User: What surface of the target does this binder cover? The target is a response regulatory domain-containing protein from Entotheonella, possibly just one domain of it, and the binder is a 64-residue minibinder.

Target: MKTRILFVDDEPNLLYGLQRLLRPMREQWEMYFATNGREAMELMQQNPCEVVVTDLFMPEQEGLETIMALRLKHPDTKIVAISGGGYQSKFTRALDIATKIVATSTLQKPFSSQQMIHVLQEVIHV

Starting binder: SFKQMLRIMAKLEILLEIVEDEYEEVKESSDPGSSEDEEKLEELKEVIEFLEKMLRIMRRLMRQ

Advisor: The site is a largely helical face bordered by loops, though the starting binder has no reliable pose on it. Every structure and binding verdict here comes from computation, not experiment. Each candidate is built on and compared with the parent, the best design so far.

User: Would I regret ordering Ile8 to Tyr, in the binder's first helix?

Advisor: No, predicted binding improves, and this becomes the parent. The binder now settles into a pose, with Tyr8 against target Arg71, Ile101 and Val102. Its ring plausibly bridges those greasy side chains and the arginine's stem better than isoleucine can.

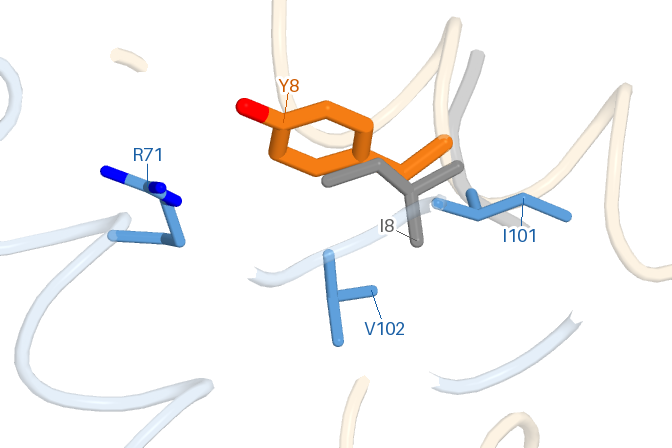
Ile8 to Tyr beside target Arg71, Ile101 and Val102, with the old side chain gray, the new one orange and the target's residues blue. The close-ups each come from a single predicted structure, whose polar contacts are dashed; the description keeps to bonds found in a majority of the models.

User: True or false: Glu22 to Arg, Lys53 to Asn and Arg60 to Asn together cost binding.

Advisor: True, predicted binding falls sharply, and the pose becomes uncertain. In the parent, binder Glu22 and Lys53 have no steady partners, while Arg60, on the second helix, forms a salt bridge with target Glu65. Losing that charge is a plausible cause, though not isolated.

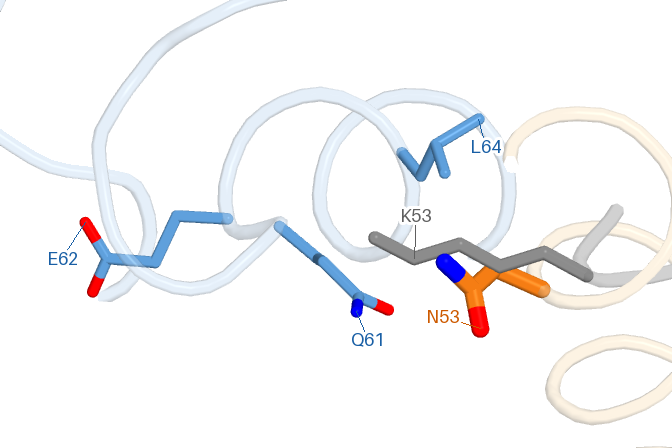
Lys53 to Asn near target Gln61, Glu62 and Leu64.

User: Can you tell me whether Leu15 to Met with Glu22 to Asp improves affinity?

Advisor: No, predicted affinity drops, and no dependable pose remains. Binder Leu15, on the first helix, rests on target Ala98 in the parent, whereas Glu22 has no stable contact. Flexible methionine may hold that spot less firmly.

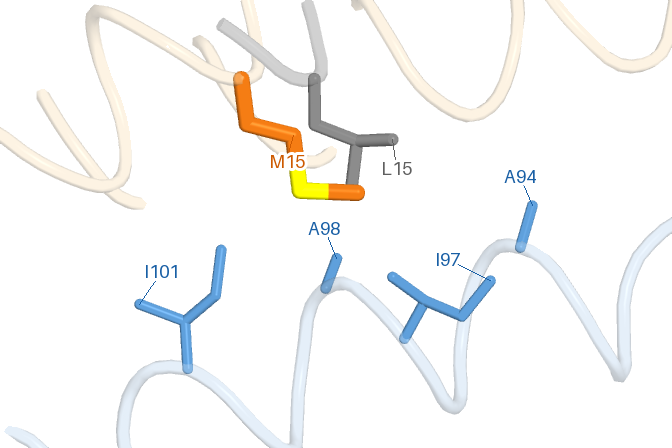
Leu15 to Met near target Ala94, Ile97, Ala98 and Ile101.

User: Do Leu15 to Phe, Val47 to Gly and Met58 to Ala compromise binding?

Advisor: No, the predicted improvement is large, and all three carry forward. Binder Phe15 covers target Ala94 and Ile97 as well as Ala98; small alanines probably leave room for a ring. On the second helix, Gly47 gives up valine's packing against target Phe91 and Ala94, and Ala58 loses target Met68. Binder Phe50 and Leu51 now reach target Ala98, while binder Met5 and Leu12 lose contacts. The helices may be reseating, so no replacement earns sole credit.

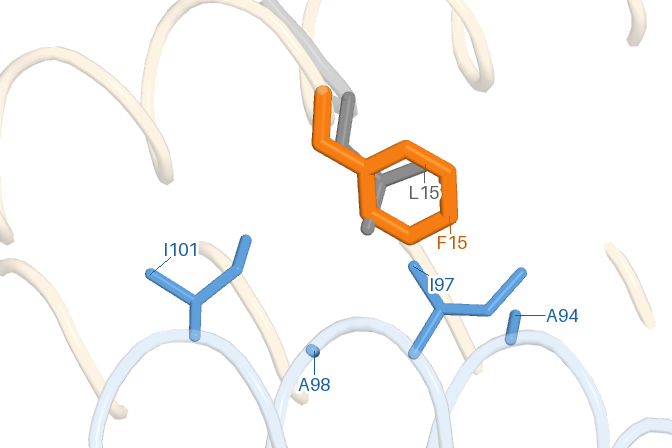
Leu15 to Phe beside target Ala94, Ile97, Ala98 and Ile101.

User: Do Tyr8 to Leu, Glu43 to Phe and Ile57 to Tyr tighten or loosen the modelled complex?

Advisor: They loosen it greatly, leaving no trustworthy pose. Each disturbs a contact: binder Tyr8 with target Arg71, Ile101 and Val102, binder Glu43 with target Lys90 and Phe91, and binder Ile57 with target Leu64, Glu65 and Met68. Losing the tyrosine is suspect, given its earlier benefit.

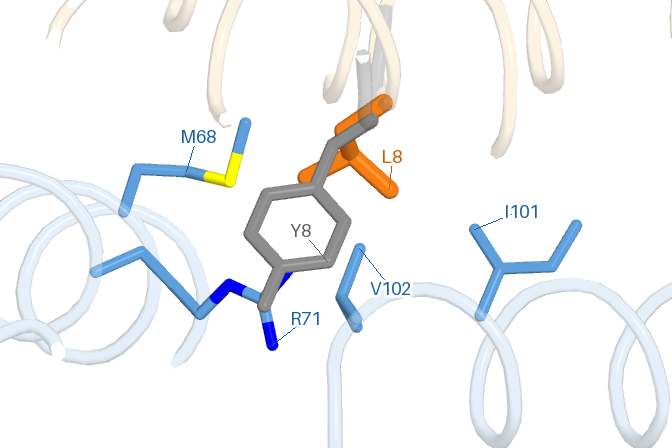
Tyr8 to Leu near target Met68, Arg71, Ile101 and Val102.

User: Would I regret ordering Lys40 to Asp with Leu61 to Val, both on the second helix?

Advisor: No, predicted binding improves greatly, making this the parent. Binder Asp40 meets target Lys90, where lysine had no steady contact and may have been repelled. Binder Val61 keeps target Met68 and Ala69 and adds Leu72. Binder Met5 also regains target Arg71, and binder Leu12 reaches target Ala98 and Val102, suggesting a closer overall fit.

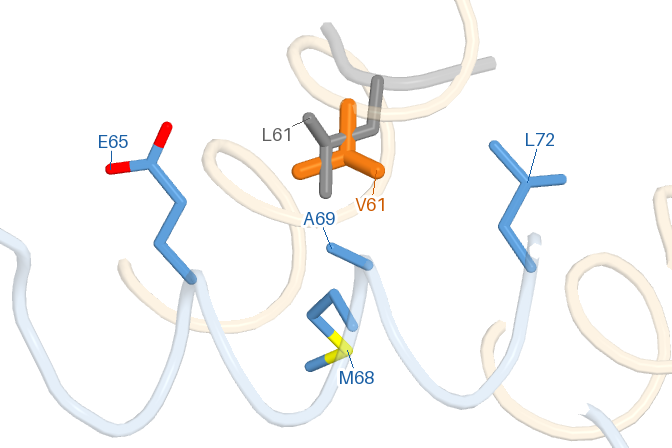
Leu61 to Val beside target Glu65, Met68, Ala69 and Leu72.

User: True or false: Met5 to Ile with Glu46 to Gln costs binding.

Advisor: True, the predicted loss is large. Binder position 5 still touches target Met68, Arg71 and Leu72, and position 46 still touches target Phe91. However, binder Ser1, Tyr8 and Phe15 lose target Leu72, Ile101 and Ala98, respectively. Branched isoleucine may nudge the first helix out of place.

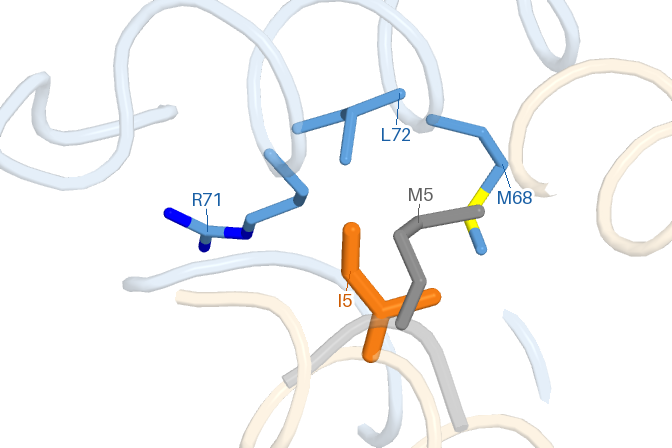
Met5 to Ile beside target Met68, Arg71 and Leu72.

User: Does Asp40 to Glu with Lys53 to Tyr improve affinity?

Advisor: No, predicted affinity drops steeply. Binder Glu40 gains a salt bridge with target Lys90, and Tyr53 reaches target Leu64, while binder Glu43 loses target Phe91. These contacts hardly explain so large a fall.

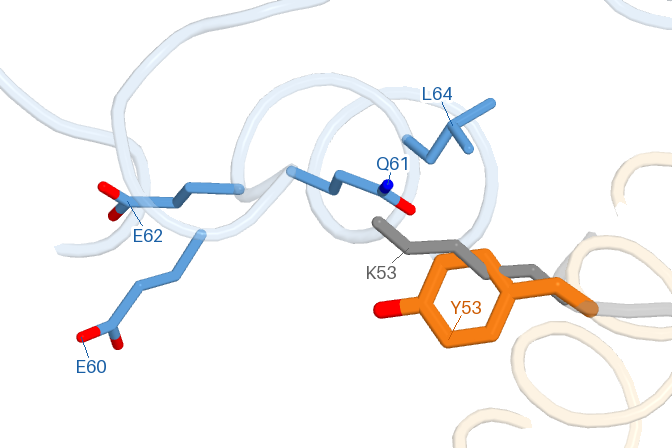
Lys53 to Tyr near target Glu60, Gln61, Glu62 and Leu64.

User: Does Glu17 to Gln compromise binding relative to the parent?

Advisor: No, the prediction roughly matches the parent, which stays. Neither side chain at this first-helix position holds onto the target, so its charge seems unimportant.

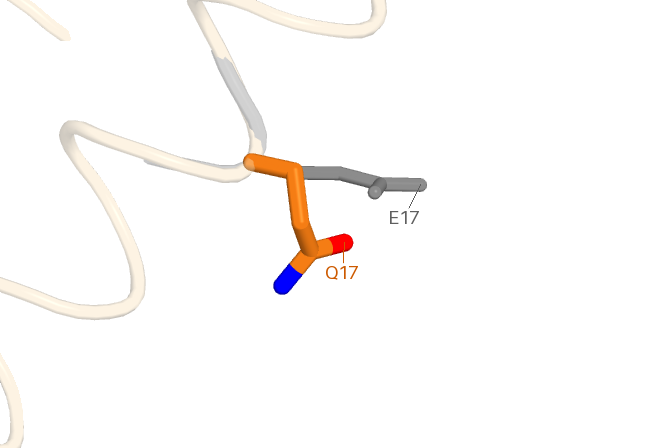
Glu17 to Gln, with no target residue close enough to draw.

User: Do Phe2 to Val, Glu22 to Asp and Glu46 to Met tighten or loosen the modelled complex?

Advisor: Neither; it is about unchanged, and the parent stays. Binder position 2 only grazes target Leu72 either way, and Met46 lies against target Phe91 as glutamate does. Shorter Asp22 loses the salt bridge that this parent's Glu22 makes with target Lys90, so that pairing looks dispensable.

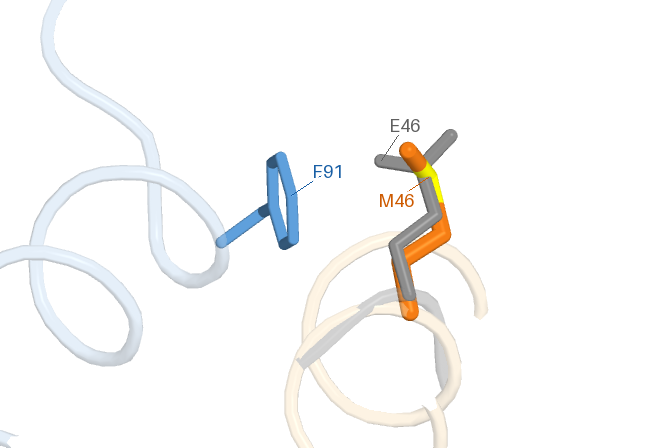
Glu46 to Met beside target Phe91.

User: Would I regret ordering Lys11 to Arg, Phe15 to Lys and Glu43 to Gly?

Advisor: Probably; predicted binding gets much worse. Binder Arg11 keeps target Ile101, but Lys15 retains only target Ile97, bringing charge to a nonpolar patch. Binder Gly43 gives up glutamate's packing along target Ser89, Lys90 and Phe91 and its hydrogen bond to the Lys90 backbone. Either loss could matter.

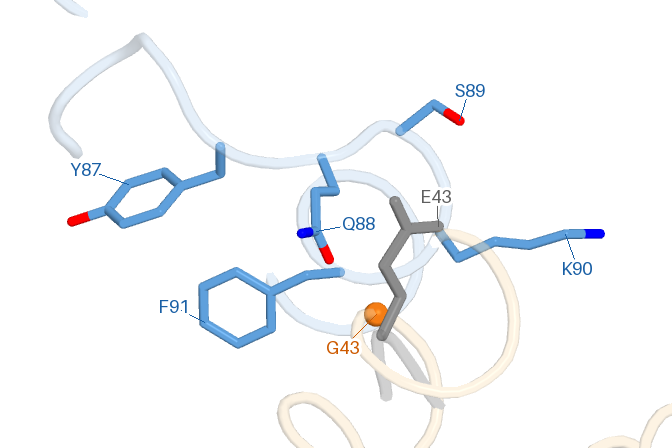
Glu43 to Gly near the target loop and helix spanning Tyr87 to Phe91.

User: True or false: Tyr8 to Val, Phe50 to Met and Lys53 to Glu cost binding.

Advisor: True, and heavily, in the prediction. Binder Val8 only brushes tyrosine's partners and cannot make its hydrogen bond to target Arg71. Binder Met50 keeps target Phe91 and Leu95 and adds Ala94, but loses Leu64 and Ala98. Binder Glu53 merely skims target Gln61. Removing both rings probably leaves the interface underfilled.

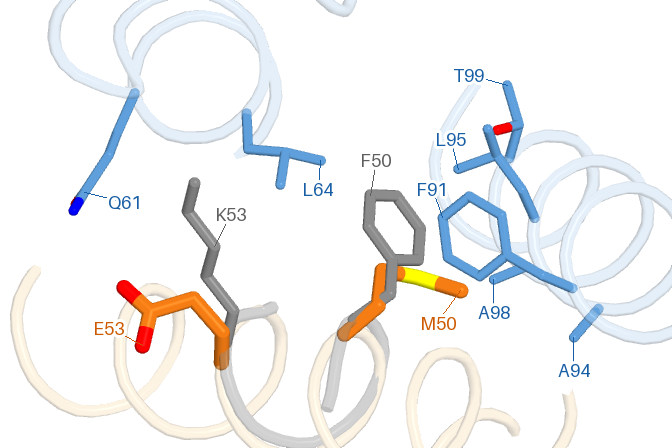
Phe50 to Met and Lys53 to Glu near target Gln61, Leu64, Phe91, Leu95 and Ala98.

User: Does Lys11 to Arg with Phe15 to Met improve affinity?

Advisor: No, predicted affinity is far lower. Binder Arg11 again keeps target Ile101, while Met15 holds target Ala94 and Ile97 but misses Ala98. Binder Leu12, Asp40 and Glu43 also shed contacts. The ring seems to fit best, although Arg11 could share the blame.

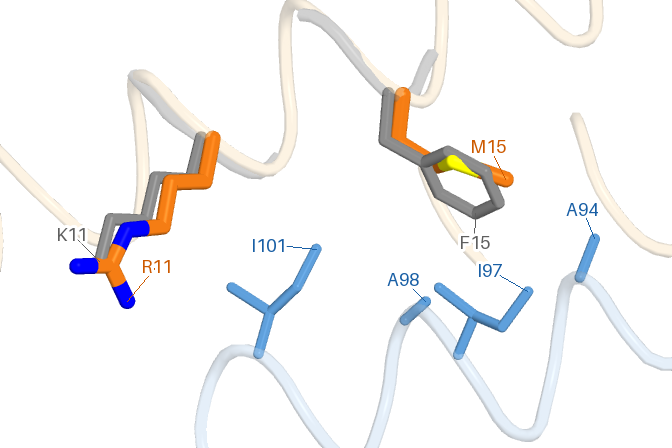
Phe15 to Met and Lys11 to Arg beside target Ala94, Ile97, Ala98 and Ile101.

User: Does Leu44 to Tyr with Phe50 to Lys compromise binding?

Advisor: Yes, severely in the prediction, with no reliable pose left. In the parent, binder Leu44 leans on target Lys90, and Phe50 sits among target Leu64, Phe91, Leu95 and Ala98. Burying a lysine in that greasy pocket is the likelier problem.

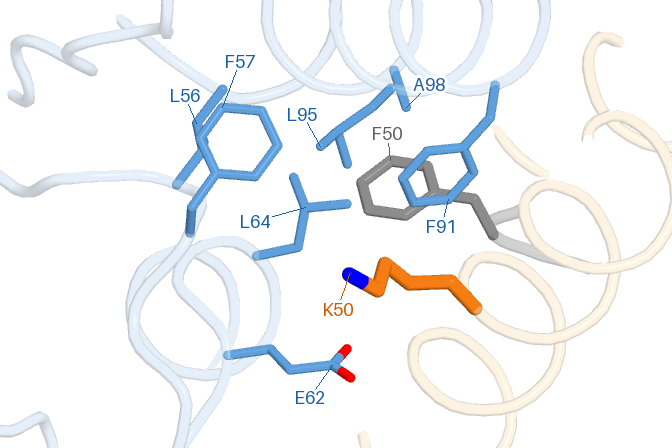
Phe50 to Lys near target Phe57, Leu64, Phe91, Leu95 and Ala98.

User: Does Leu44 to Asp with Leu51 to Gln tighten or loosen the modelled complex?

Advisor: It loosens it greatly, and the pose is unresolved. These second-helix leucines contact target Lys90 and Ala98, respectively. Polar replacements probably sacrifice that packing and may also weaken the binder's own core.

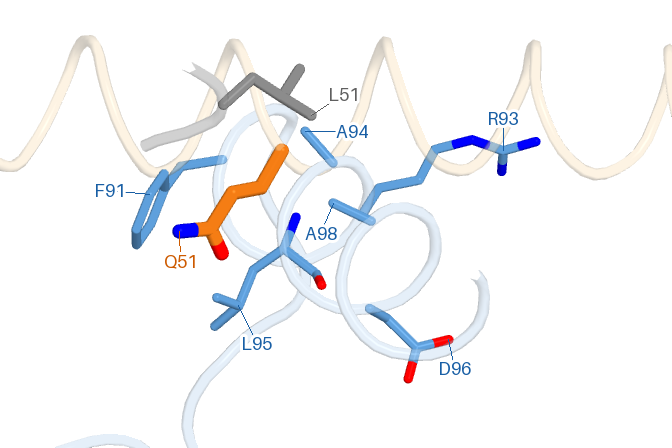
Leu51 to Gln, laid onto the parent's pose, near target Phe91, Ala94, Leu95 and Ala98.

User: Would I regret ordering Ser1 to Asp, Glu43 to Ile and Arg60 to Lys?

Advisor: Probably; predicted binding is far weaker. At the binder's tip, Asp1 keeps a backbone hydrogen bond to target Leu72 and touches Pro75, but loses the bond to Arg71. Binder Ile43 loses target Ser89 and the hydrogen bond to the Lys90 backbone, while binder Lys60 still pairs with target Glu65. Binder Met5, Glu22 and Asp40 also lose contacts, so both ends may be slipping.

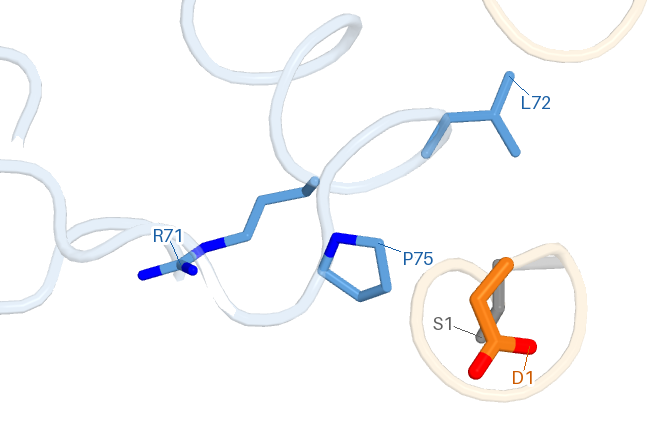
Ser1 to Asp beside target Arg71, Leu72 and Pro75.

User: True or false: Glu22 to Asp, Glu46 to Trp and Arg60 to Asn cost binding.

Advisor: True, the predicted cost is large. Binder Asp22 and Asn60 lose salt bridges to target Lys90 and Glu65, and Trp46 fails to stay on target Phe91. Since Asp22 is tolerated in an earlier candidate, suspicion falls on the other two.

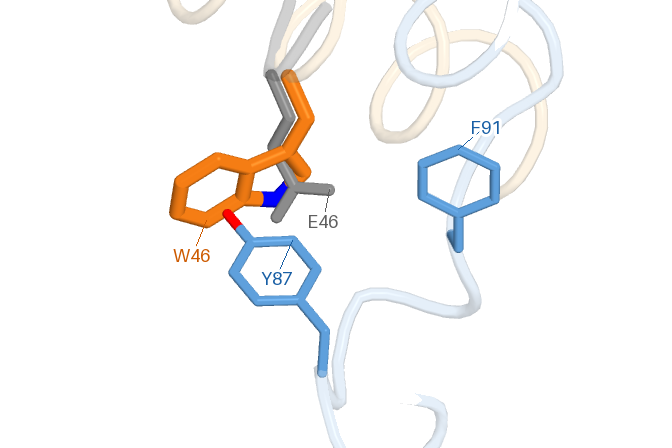
Glu46 to Trp near target Tyr87 and Phe91.

User: Does Gln4 to Trp with Tyr8 to Trp improve affinity?

Advisor: No, predicted affinity plunges, and no credible pose remains. Binder Gln4 only grazes target Arg71 and Pro75 in the parent, but Tyr8 both packs against and hydrogen-bonds to that arginine. Tryptophans a turn apart may crowd the site, and neither offers tyrosine's hydroxyl.

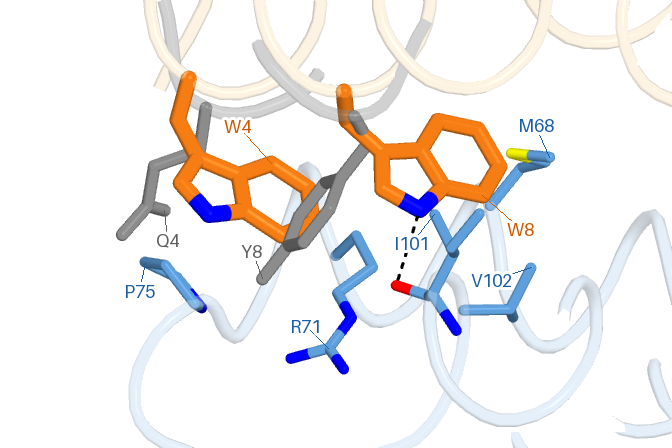
Tyr8 to Trp and Gln4 to Trp near target Met68, Arg71, Pro75, Ile101 and Val102.

User: Which design is best overall?

Advisor: The one carrying Ile8 to Tyr, Leu15 to Phe, Lys40 to Asp, Val47 to Gly, Met58 to Ala and Leu61 to Val. Its predicted binding far exceeds the start's, with a confidently modelled interface.

Final binder: SFKQMLRYMAKLEIFLEIVEDEYEEVKESSDPGSSEDEEDLEELKEGIEFLEKMLRIARRVMRQ

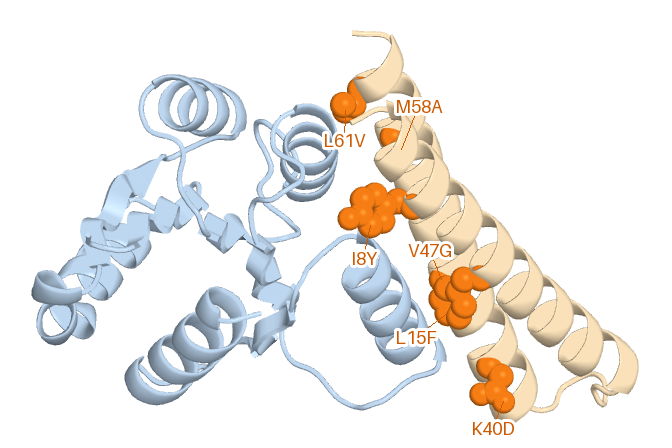
The whole final complex, with the target pale blue, the binder pale orange and side chains that differ from the start as orange spheres.

User: What does this target want from a binder?

Advisor: The predictions favor broad nonpolar packing with polar anchors at the edges. On the binder's first helix, that means Tyr8 against target Arg71, Ile101 and Val102, and Phe15 over target Ala94, Ile97 and Ala98, supported by Met5 and Leu12. On the second, Phe50 fills the pocket by target Phe91 and Leu95, Leu51 meets target Ala98, and Met54, Ile57 and Val61 surround target Met68. Small residues at binder positions 47 and 58 appear to suit this fit.

At the edges, the predictions favor binder Asp40, Glu43 and Leu44 near target Lys90, and a positive charge at binder position 60 facing target Glu65. Binder positions 2, 17 and 22 look more forgiving. They disfavor swapping out the rings at 8, 15 and 50, putting polar groups into the nonpolar center, and adding bulky aromatics at the rim. Most of these preferences are inferred from combined replacements, so Tyr8 has the most direct support.